# Mutating a minibinder against a Brevundimonas response regulator

The target is a two-component response regulator from Brevundimonas.

Target sequence: MRVLVVEDETLVLFTLEAELTRAGFEVVMASDPAGARARLDEEGADLSGLVVDLNLSAEETGFDVSRHARTVNPDVTVIYISGNDPSQWADQGVKDSVFFAKPVLSAEVAKALQSRIG

Starting binder sequence: PSAKERLRIFMLAAVAENLVRVEIMLEMARKGDTKKYDLTPAKVRAIHRQRKQLRAKRRELEAQ

Here is the predicted structure of the unmutated complex.
């Protein structure tokens, strides 16, 4: 199963990539919304999951990335990660998505992906 | 345990995980193994700052 992780903070990206790889996922990484859109346009139909940080840029957010992901694969599992409270997610999150506040345990992200994709 | 104590335990576990990853990443940088995560000197400096912040957060949580 292939998962796209979108995160501009290198420590978080490494932590998620390492745990998801250990859990058996094929991990694709992007560090900004433009990179994420390129991956979605190239491989998005084959993505089972998206893990996206909500705080990627001032003009383009993780919500923009997730909405694009759902246009390419309506069934993609979406997980948001944020240092902020969940009010933005409650308002703007795509249907049936999951939210994790930072600091996050990467094992909990892996469990959420495993339960929702399977 | 109480909801507050469960949150504290979660936060300590997350900090510990991040500290392990910080040390691995700093070792990769020392070895010149920098391509996979694009470990520029600026990113390495940020990781050192994150280690300091994580150690401080751990100390704070342990004192509760």
């Amino acid at each position: 199963m292939r998962v796209l992780v979108v995160e501009d903070e290198t420590l978080v990206l490494f932590t998620l990539e390492a745990e998801l790889t250990r859990a058996g996922f094929e991990v694709v990484m992007a560090s900004d919304p433009a990179g994420a859109r390129a991956r979605l346009d190239e491989e998005g139909a084959d993505l089972s999951g998206l893990v996206v940080d909500l705080n990627l840029s001032a003009e383009e957010t993780g919500f923009d990335v997730s909405r694009h992901a759902r246009t390419v694969n309506p069934d993609v599992t979406v997980i948001y990660i944020s240092g902020n409270d969940p009010s933005q997610w409650a308002d703007q999150g795509v249907k049936d998505s999951v939210f994790f506040a930072k600091p996050v345990l990467s094992a909990e992200v892996a469990k959420a992906l495993q339960s929702r994709i399977g | 345990p109480s909801a507050k104590e469960r949150l504290r335990i979660f936060m300590l576990a997350a900090v510990a995980e991040n500290l392990v990853r910080v040390e691995i990443m700093l070792e990769m940088a020392r070895k010149g193994d920098t391509k996979k995560y694009d470990l520029t000197p600026a990113k390495v400096r940020a990781i050192h700052r994150q280690r300091k912040q994580l150690r401080a957060k751990r100390r704070e949580l342990e004192a509760q």

Every structure and outcome here is a computed prediction, and none has been tested at the bench.

## Round 1: M25L

M25L is predicted to strengthen binding greatly. In the binder's first helix, methionine lies against target T10, L11 and F14, and leucine meets the same residues, so the contacts alone don't explain the gain. Possibly the branched, less flexible leucine fits this largely nonpolar patch more snugly. M25L enters the working design.

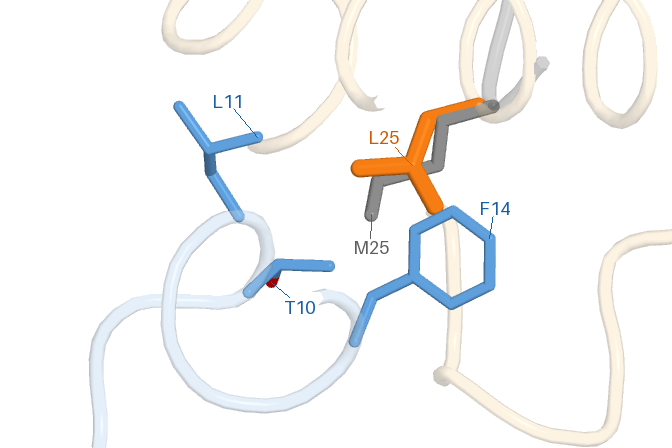
M25L, with the old side chain in gray, the new one in orange, and target T10, L11 and F14 in blue. These views use one predicted model apiece and draw its polar contacts as dashes; the text follows the consensus of the predictions, so the two can differ.

## Round 2: R21G

The R21G variant is expected to bind far more avidly than the working design. Arginine, one helical turn before L25, rests on target F14 and T15, while glycine only grazes target L11 and F14. Binder E17 also loses its contact with target T15. Since less contact does better, the long, charged arginine may have been crowding a mostly hydrophobic surface. R21G is carried forward with M25L.

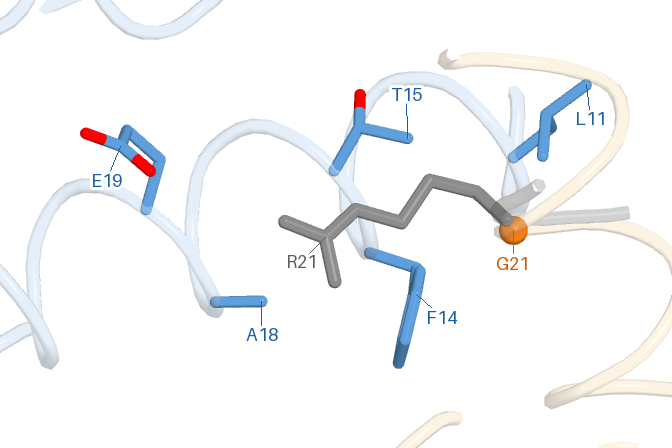
R21G beside target L11, F14, T15, A18 and E19.

## Round 3: Y37R and L54F

With Y37R and L54F, the binder is predicted to engage the target much less readily. Y37, in the binder's loop, sits against target F14 and M29 and hydrogen bonds to target E17. L54, in the second helix, just brushes target L11. The double mutant cannot be placed reliably on the target, so there are no new contacts to read, and this round cannot divide the blame. Neither mutation is kept.

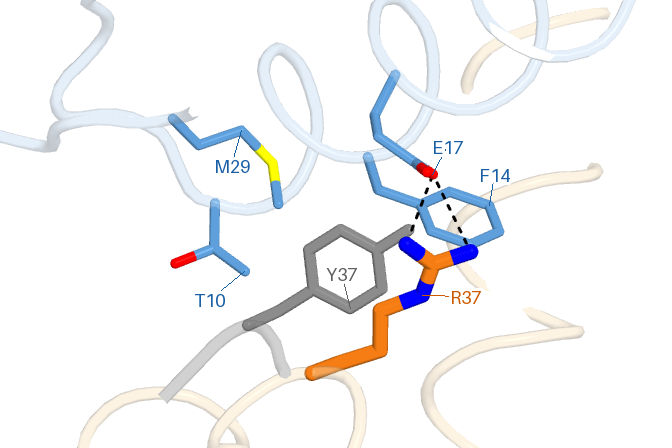
Y37R with target T10, F14, E17 and M29.

## Round 4: A13E and M28E

Together, A13E and M28E sharply weaken predicted binding. Both are in the first helix. Position 13 touches target L105 as either alanine or glutamate, while position 28 has no stable partner on the target in either form. A carboxylate against leucine is plausibly costly, but losing M28 could also disturb the binder itself. Both are dropped.

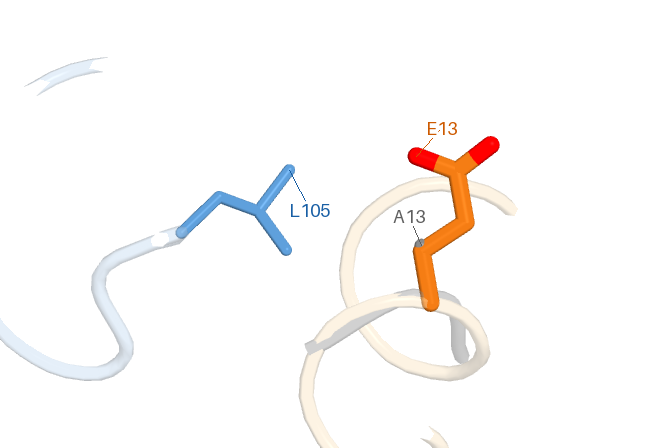
A13E next to target L105.

## Round 5: E17S

The E17S variant is expected to bind far less avidly than the working design. The binder's E17, in the first helix, lies along target L105 and S106 and hydrogen bonds to S106, including its backbone. Serine, apparently too short to reach, keeps only a faint contact with L105.

Elsewhere, binder A14 gains contact with target L105 and binder N18 bonds to the backbone of target V104, while binder Y37 leaves target M29. Glutamate stays.

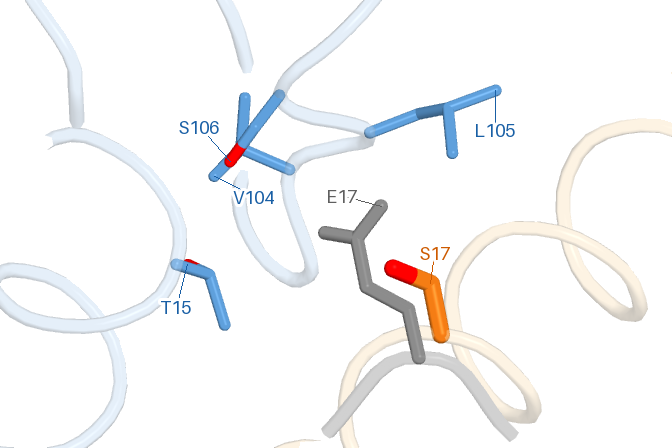
E17S among target T15, V104, L105 and S106.

## Round 6: N18I

Carrying N18I, the binder is modelled as binding much less readily. This first-helix position contacts target L11 before and after, and new contacts appear between binder E17 and target T15 and between binder I47 and target L11. None of that explains the loss, though a beta-branched side chain may fit the space poorly. The working design keeps N18.

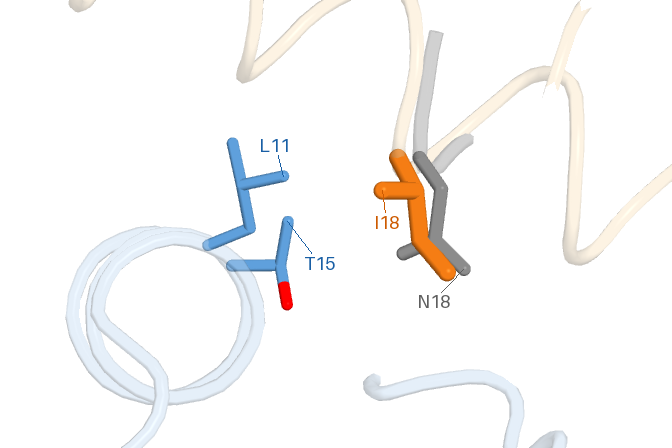
N18I near target L11 and T15.

## Round 7: K36L

What K36L does to predicted binding is weaken it severely. The loop lysine forms a salt bridge with target E17 and leans on target M29, whereas leucine makes no lasting contact. Binder A14 picks up target L105, but that seems a poor trade for a charge pair that probably anchors the loop. K36 stays.

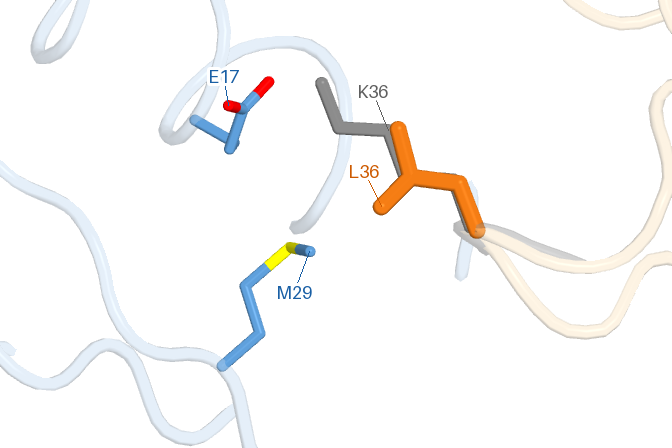
K36L with target E17 and M29.

## Round 8: L25G and I47M

The variant with L25G and I47M is expected to bind far less avidly than the working design. L25 covers target T10, L11 and F14, while I47, in the second helix, only skims target T10. No dependable binding arrangement emerges for the mutant. Glycine removes a central hydrophobic side chain and may loosen the helix, but its effect cannot be separated from that of I47M. Both are discarded.

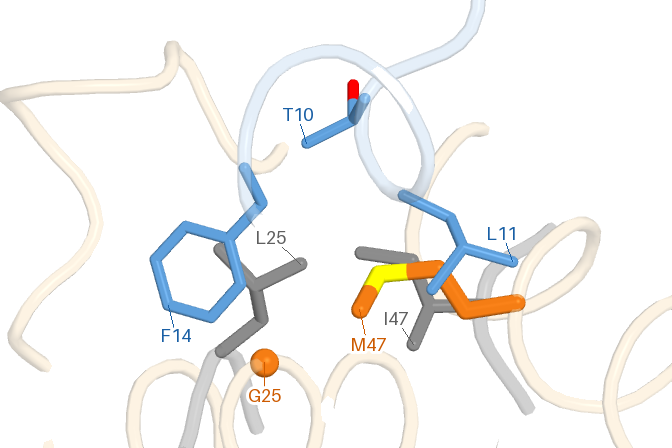
L25G and I47M with target T10, L11 and F14.

## Round 9: Y37R

With Y37R alone, the binder is predicted to bind much less readily, so this mutation does harm even without round 3's L54F. Arginine still touches target F14 and replaces tyrosine's hydrogen bond to target E17 with a salt bridge, but it gives up target M29. Binder K36 also loses its own bridge to that glutamate, suggesting that the neighboring cations compete for one partner. The mutation is not kept.

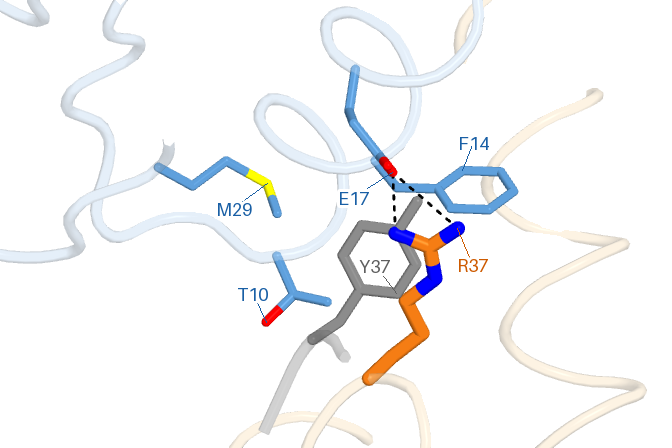
Y37R beside target T10, F14, E17 and M29.

## Round 10: Y37L

The computed effect of Y37L is to weaken binding greatly. Leucine preserves the contacts with target F14 and M29 but cannot hydrogen bond to target E17, and binder A14 gains target L105. Hydrophobicity alone seems insufficient at this loop position: the missing ingredient could be the broad, flat ring or its hydroxyl. The working design is unchanged.

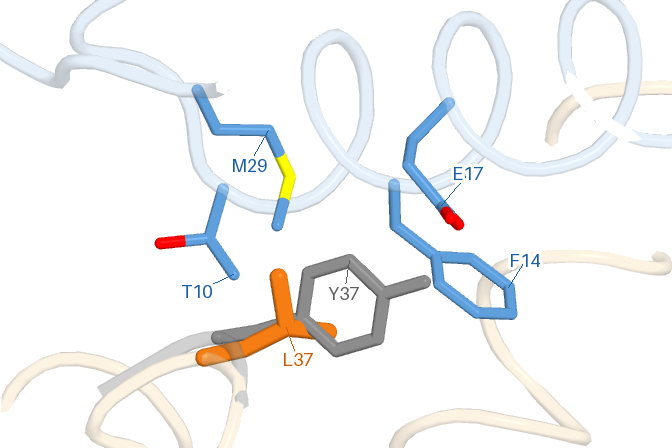
Y37L among target T10, F14, E17 and M29.

## Round 11: F10L and V22L

The variant with F10L and V22L, both in the first helix, is expected to bind less avidly than the working design. F10 rests on target L105, while the smaller leucine only brushes target L105 and E108. Position 22 contacts target L11 either way. Binder A14 gains target V104 and L105, and binder E17 gains target T15. Losing the ring could explain the decline, but so could extra bulk at position 22. Neither mutation goes forward.

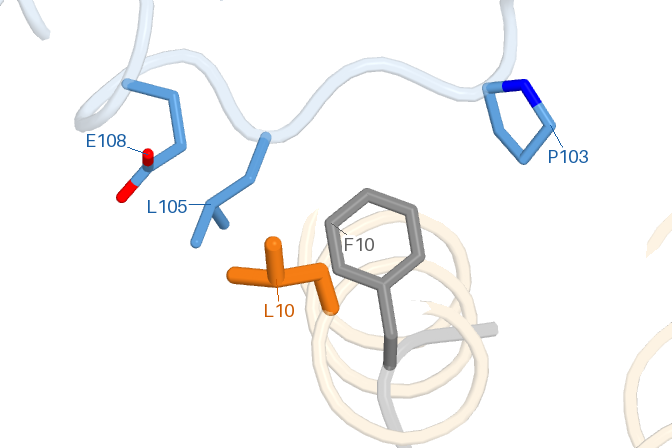
F10L near target P103, L105 and E108.

## Round 12: Y37K

Given Y37K, the binder is predicted to engage the target far less readily. Tyrosine spans target F14, M29 and E17, but the lysine variant's placement is too uncertain to assign contacts. As with arginine, a flexible cation appears to be a poor substitute for the ring. Y37K is set aside.

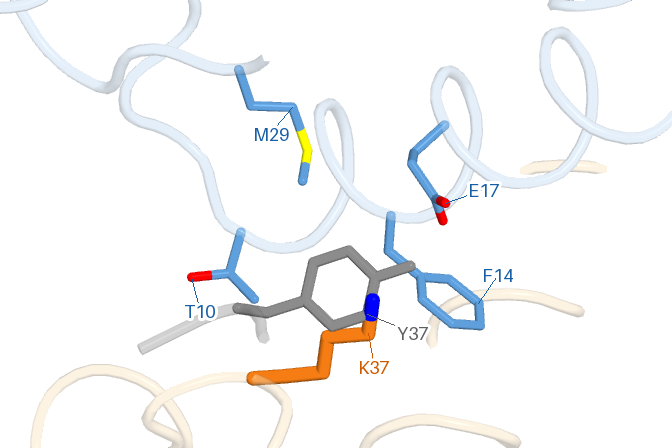
Y37K with target T10, F14, E17 and M29.

## Round 13: K36W

K36W greatly weakens modelled binding. Tryptophan retains lysine's contact with target M29 but loses the salt bridge to target E17, and binder Y37 no longer reaches M29. Taken with K36L, this suggests that the positive charge matters more here than nonpolar surface. K36 remains.

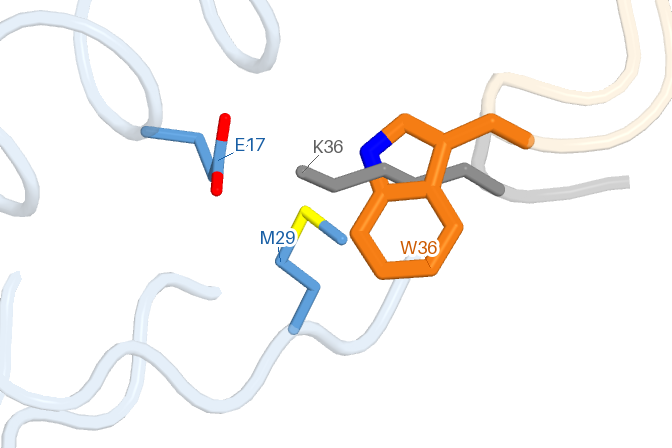
K36W beside target E17 and M29.

## Round 14: E17N and V22T

The variant with E17N and V22T is expected to bind less avidly than the working design. Asparagine keeps glutamate's contact with target L105 and its hydrogen bonds to target S106, but loses the charge and the close packing against S106. Threonine, like valine, touches target L11.

Binder N18 trades target L11 for a hydrogen bond to the backbone of target V104, while binder F10 and A14 gain target E108 and L105, respectively. Either mutation could contribute to the loss, and both are dropped.

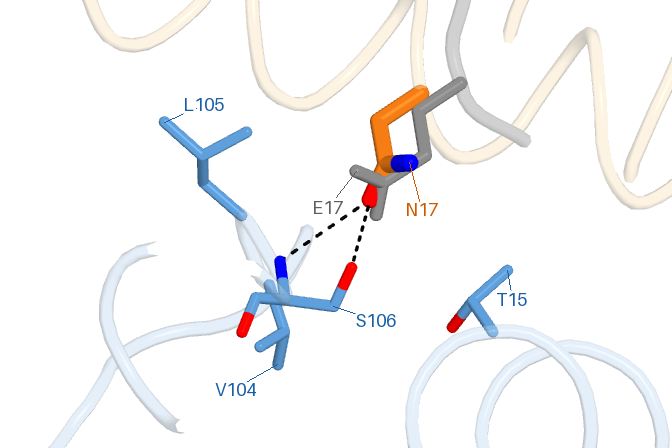
E17N with target T15, V104, L105 and S106.

## Round 15: E17I

With E17I, the binder is computed to bind much less readily. Isoleucine cannot make glutamate's hydrogen bonds to target S106 and hardly reaches target L105, which binder A13 also stops touching. The site seems to call for a polar group despite the neighboring leucine. E17I is not kept.

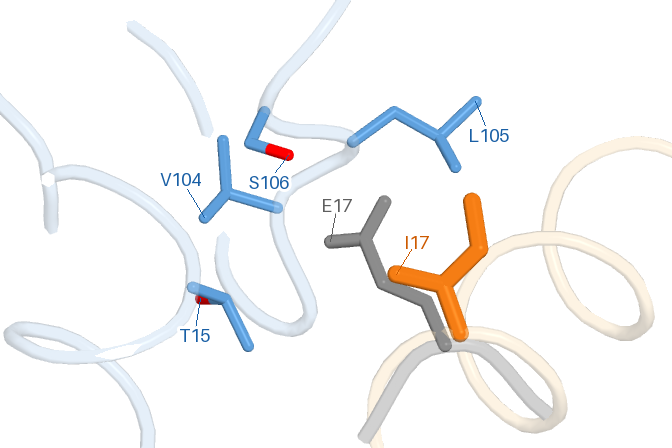
E17I near target T15, V104, L105 and S106.

## Round 16: E17N

On its own, E17N weakens predicted binding sharply. Asparagine holds on to target L105 and a hydrogen bond to target S106, but loses glutamate's bond to the S106 backbone. Binder A14 gains target L105, and binder N18 bonds to the backbone of target V104.

The loss is larger than in round 14, so V22T appears to soften it in this background, perhaps by letting the S106 backbone bond survive. Glutamate is retained.

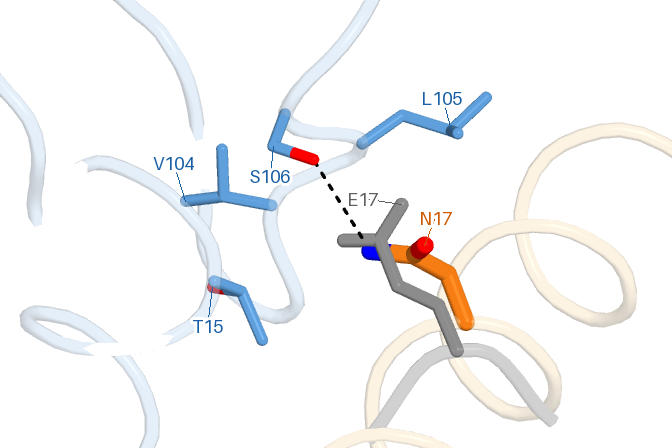
E17N among target T15, V104, L105 and S106.

## Round 17: E17D

The E17D variant is expected to bind less avidly than the working design. Aspartate, one methylene shorter, still touches target L105 but loses the hydrogen bonds to target S106. Even so, it costs less than serine, isoleucine or asparagine alone, so hydrogen bonding cannot be the whole story. Negative charge may help as well, although no salt bridge is seen. E17 stays.

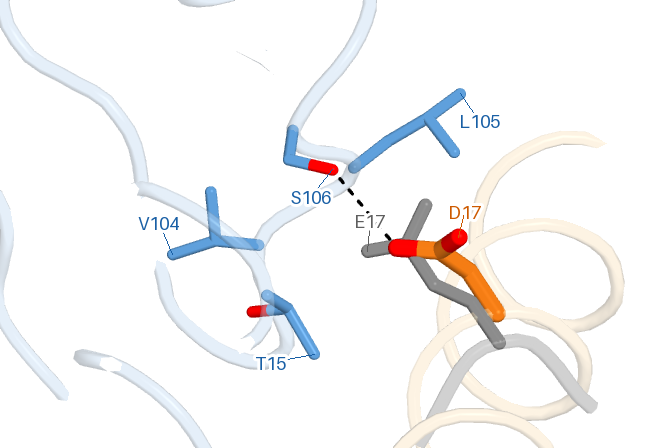
E17D beside target T15, V104, L105 and S106.

## Round 18: Y37F and A46K

With Y37F and A46K, the binder is predicted to bind the target more readily. Phenylalanine gives up the hydrogen bond to target E17 and instead lies against it, keeping target F14 and M29 and adding target L13. In the second helix, A46 has no persistent contact, while lysine comes just within reach of target E9. Binder F10 also gains target P103.

The tyrosine hydroxyl looks dispensable, which points to the ring as what leucine, arginine and lysine lacked. The gain could come from broader ring contact, attraction between binder K46 and target E9, or both. Both mutations are kept.

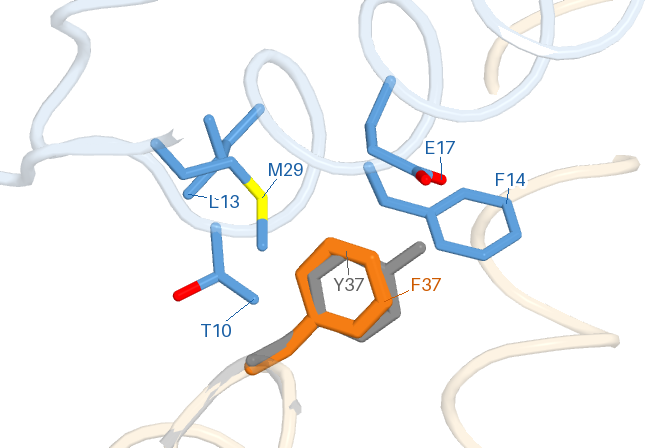
Y37F with target T10, L13, F14, E17 and M29.

## The resulting design

The best design overall carries M25L, R21G, Y37F and A46K. It is predicted to bind far better than the start, and its interface is modelled with confidence.

Final binder sequence: PSAKERLRIFMLAAVAENLVGVEILLEMARKGDTKKFDLTPAKVRKIHRQRKQLRAKRRELEAQ

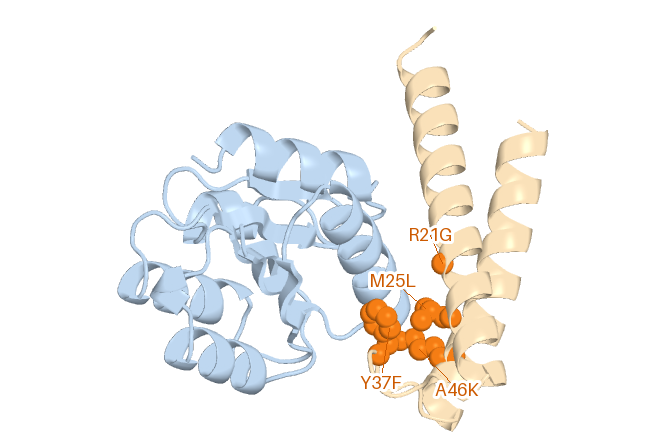
The whole final complex, with the target in pale blue, the binder in pale orange and the side chains that differ from the start as orange spheres.

## What this target wants from a binder

The predictions favor well-fitted nonpolar cover for the target helix bearing T10, L11 and F14. Leucine at binder position 25 supplies it, supported by V22 and I24, and glycine is much preferred to arginine at 21. Greasier is not automatically better, since binder position 18 favors asparagine over isoleucine. Binder Q50 borders this patch, touching target L11 and hydrogen bonding to target E9. Lysine at binder position 46 is compatible, though its own contribution is unknown.

In the binder's loop, the predictions favor lysine at 36 to pair with target E17, and an aromatic ring at 37 over target F14 and M29. They disfavor hydrophobic replacements at 36, and leucine or a second cation at 37.

Along target P103 to S106, they favor glutamate at binder position 17, which combines negative charge with the reach to hydrogen bond to S106. Shorter or nonpolar side chains there are best avoided. Binder F10 and A13 are the preferred cover for target L105, though the evidence against shrinking the first or charging the second comes only from paired mutations.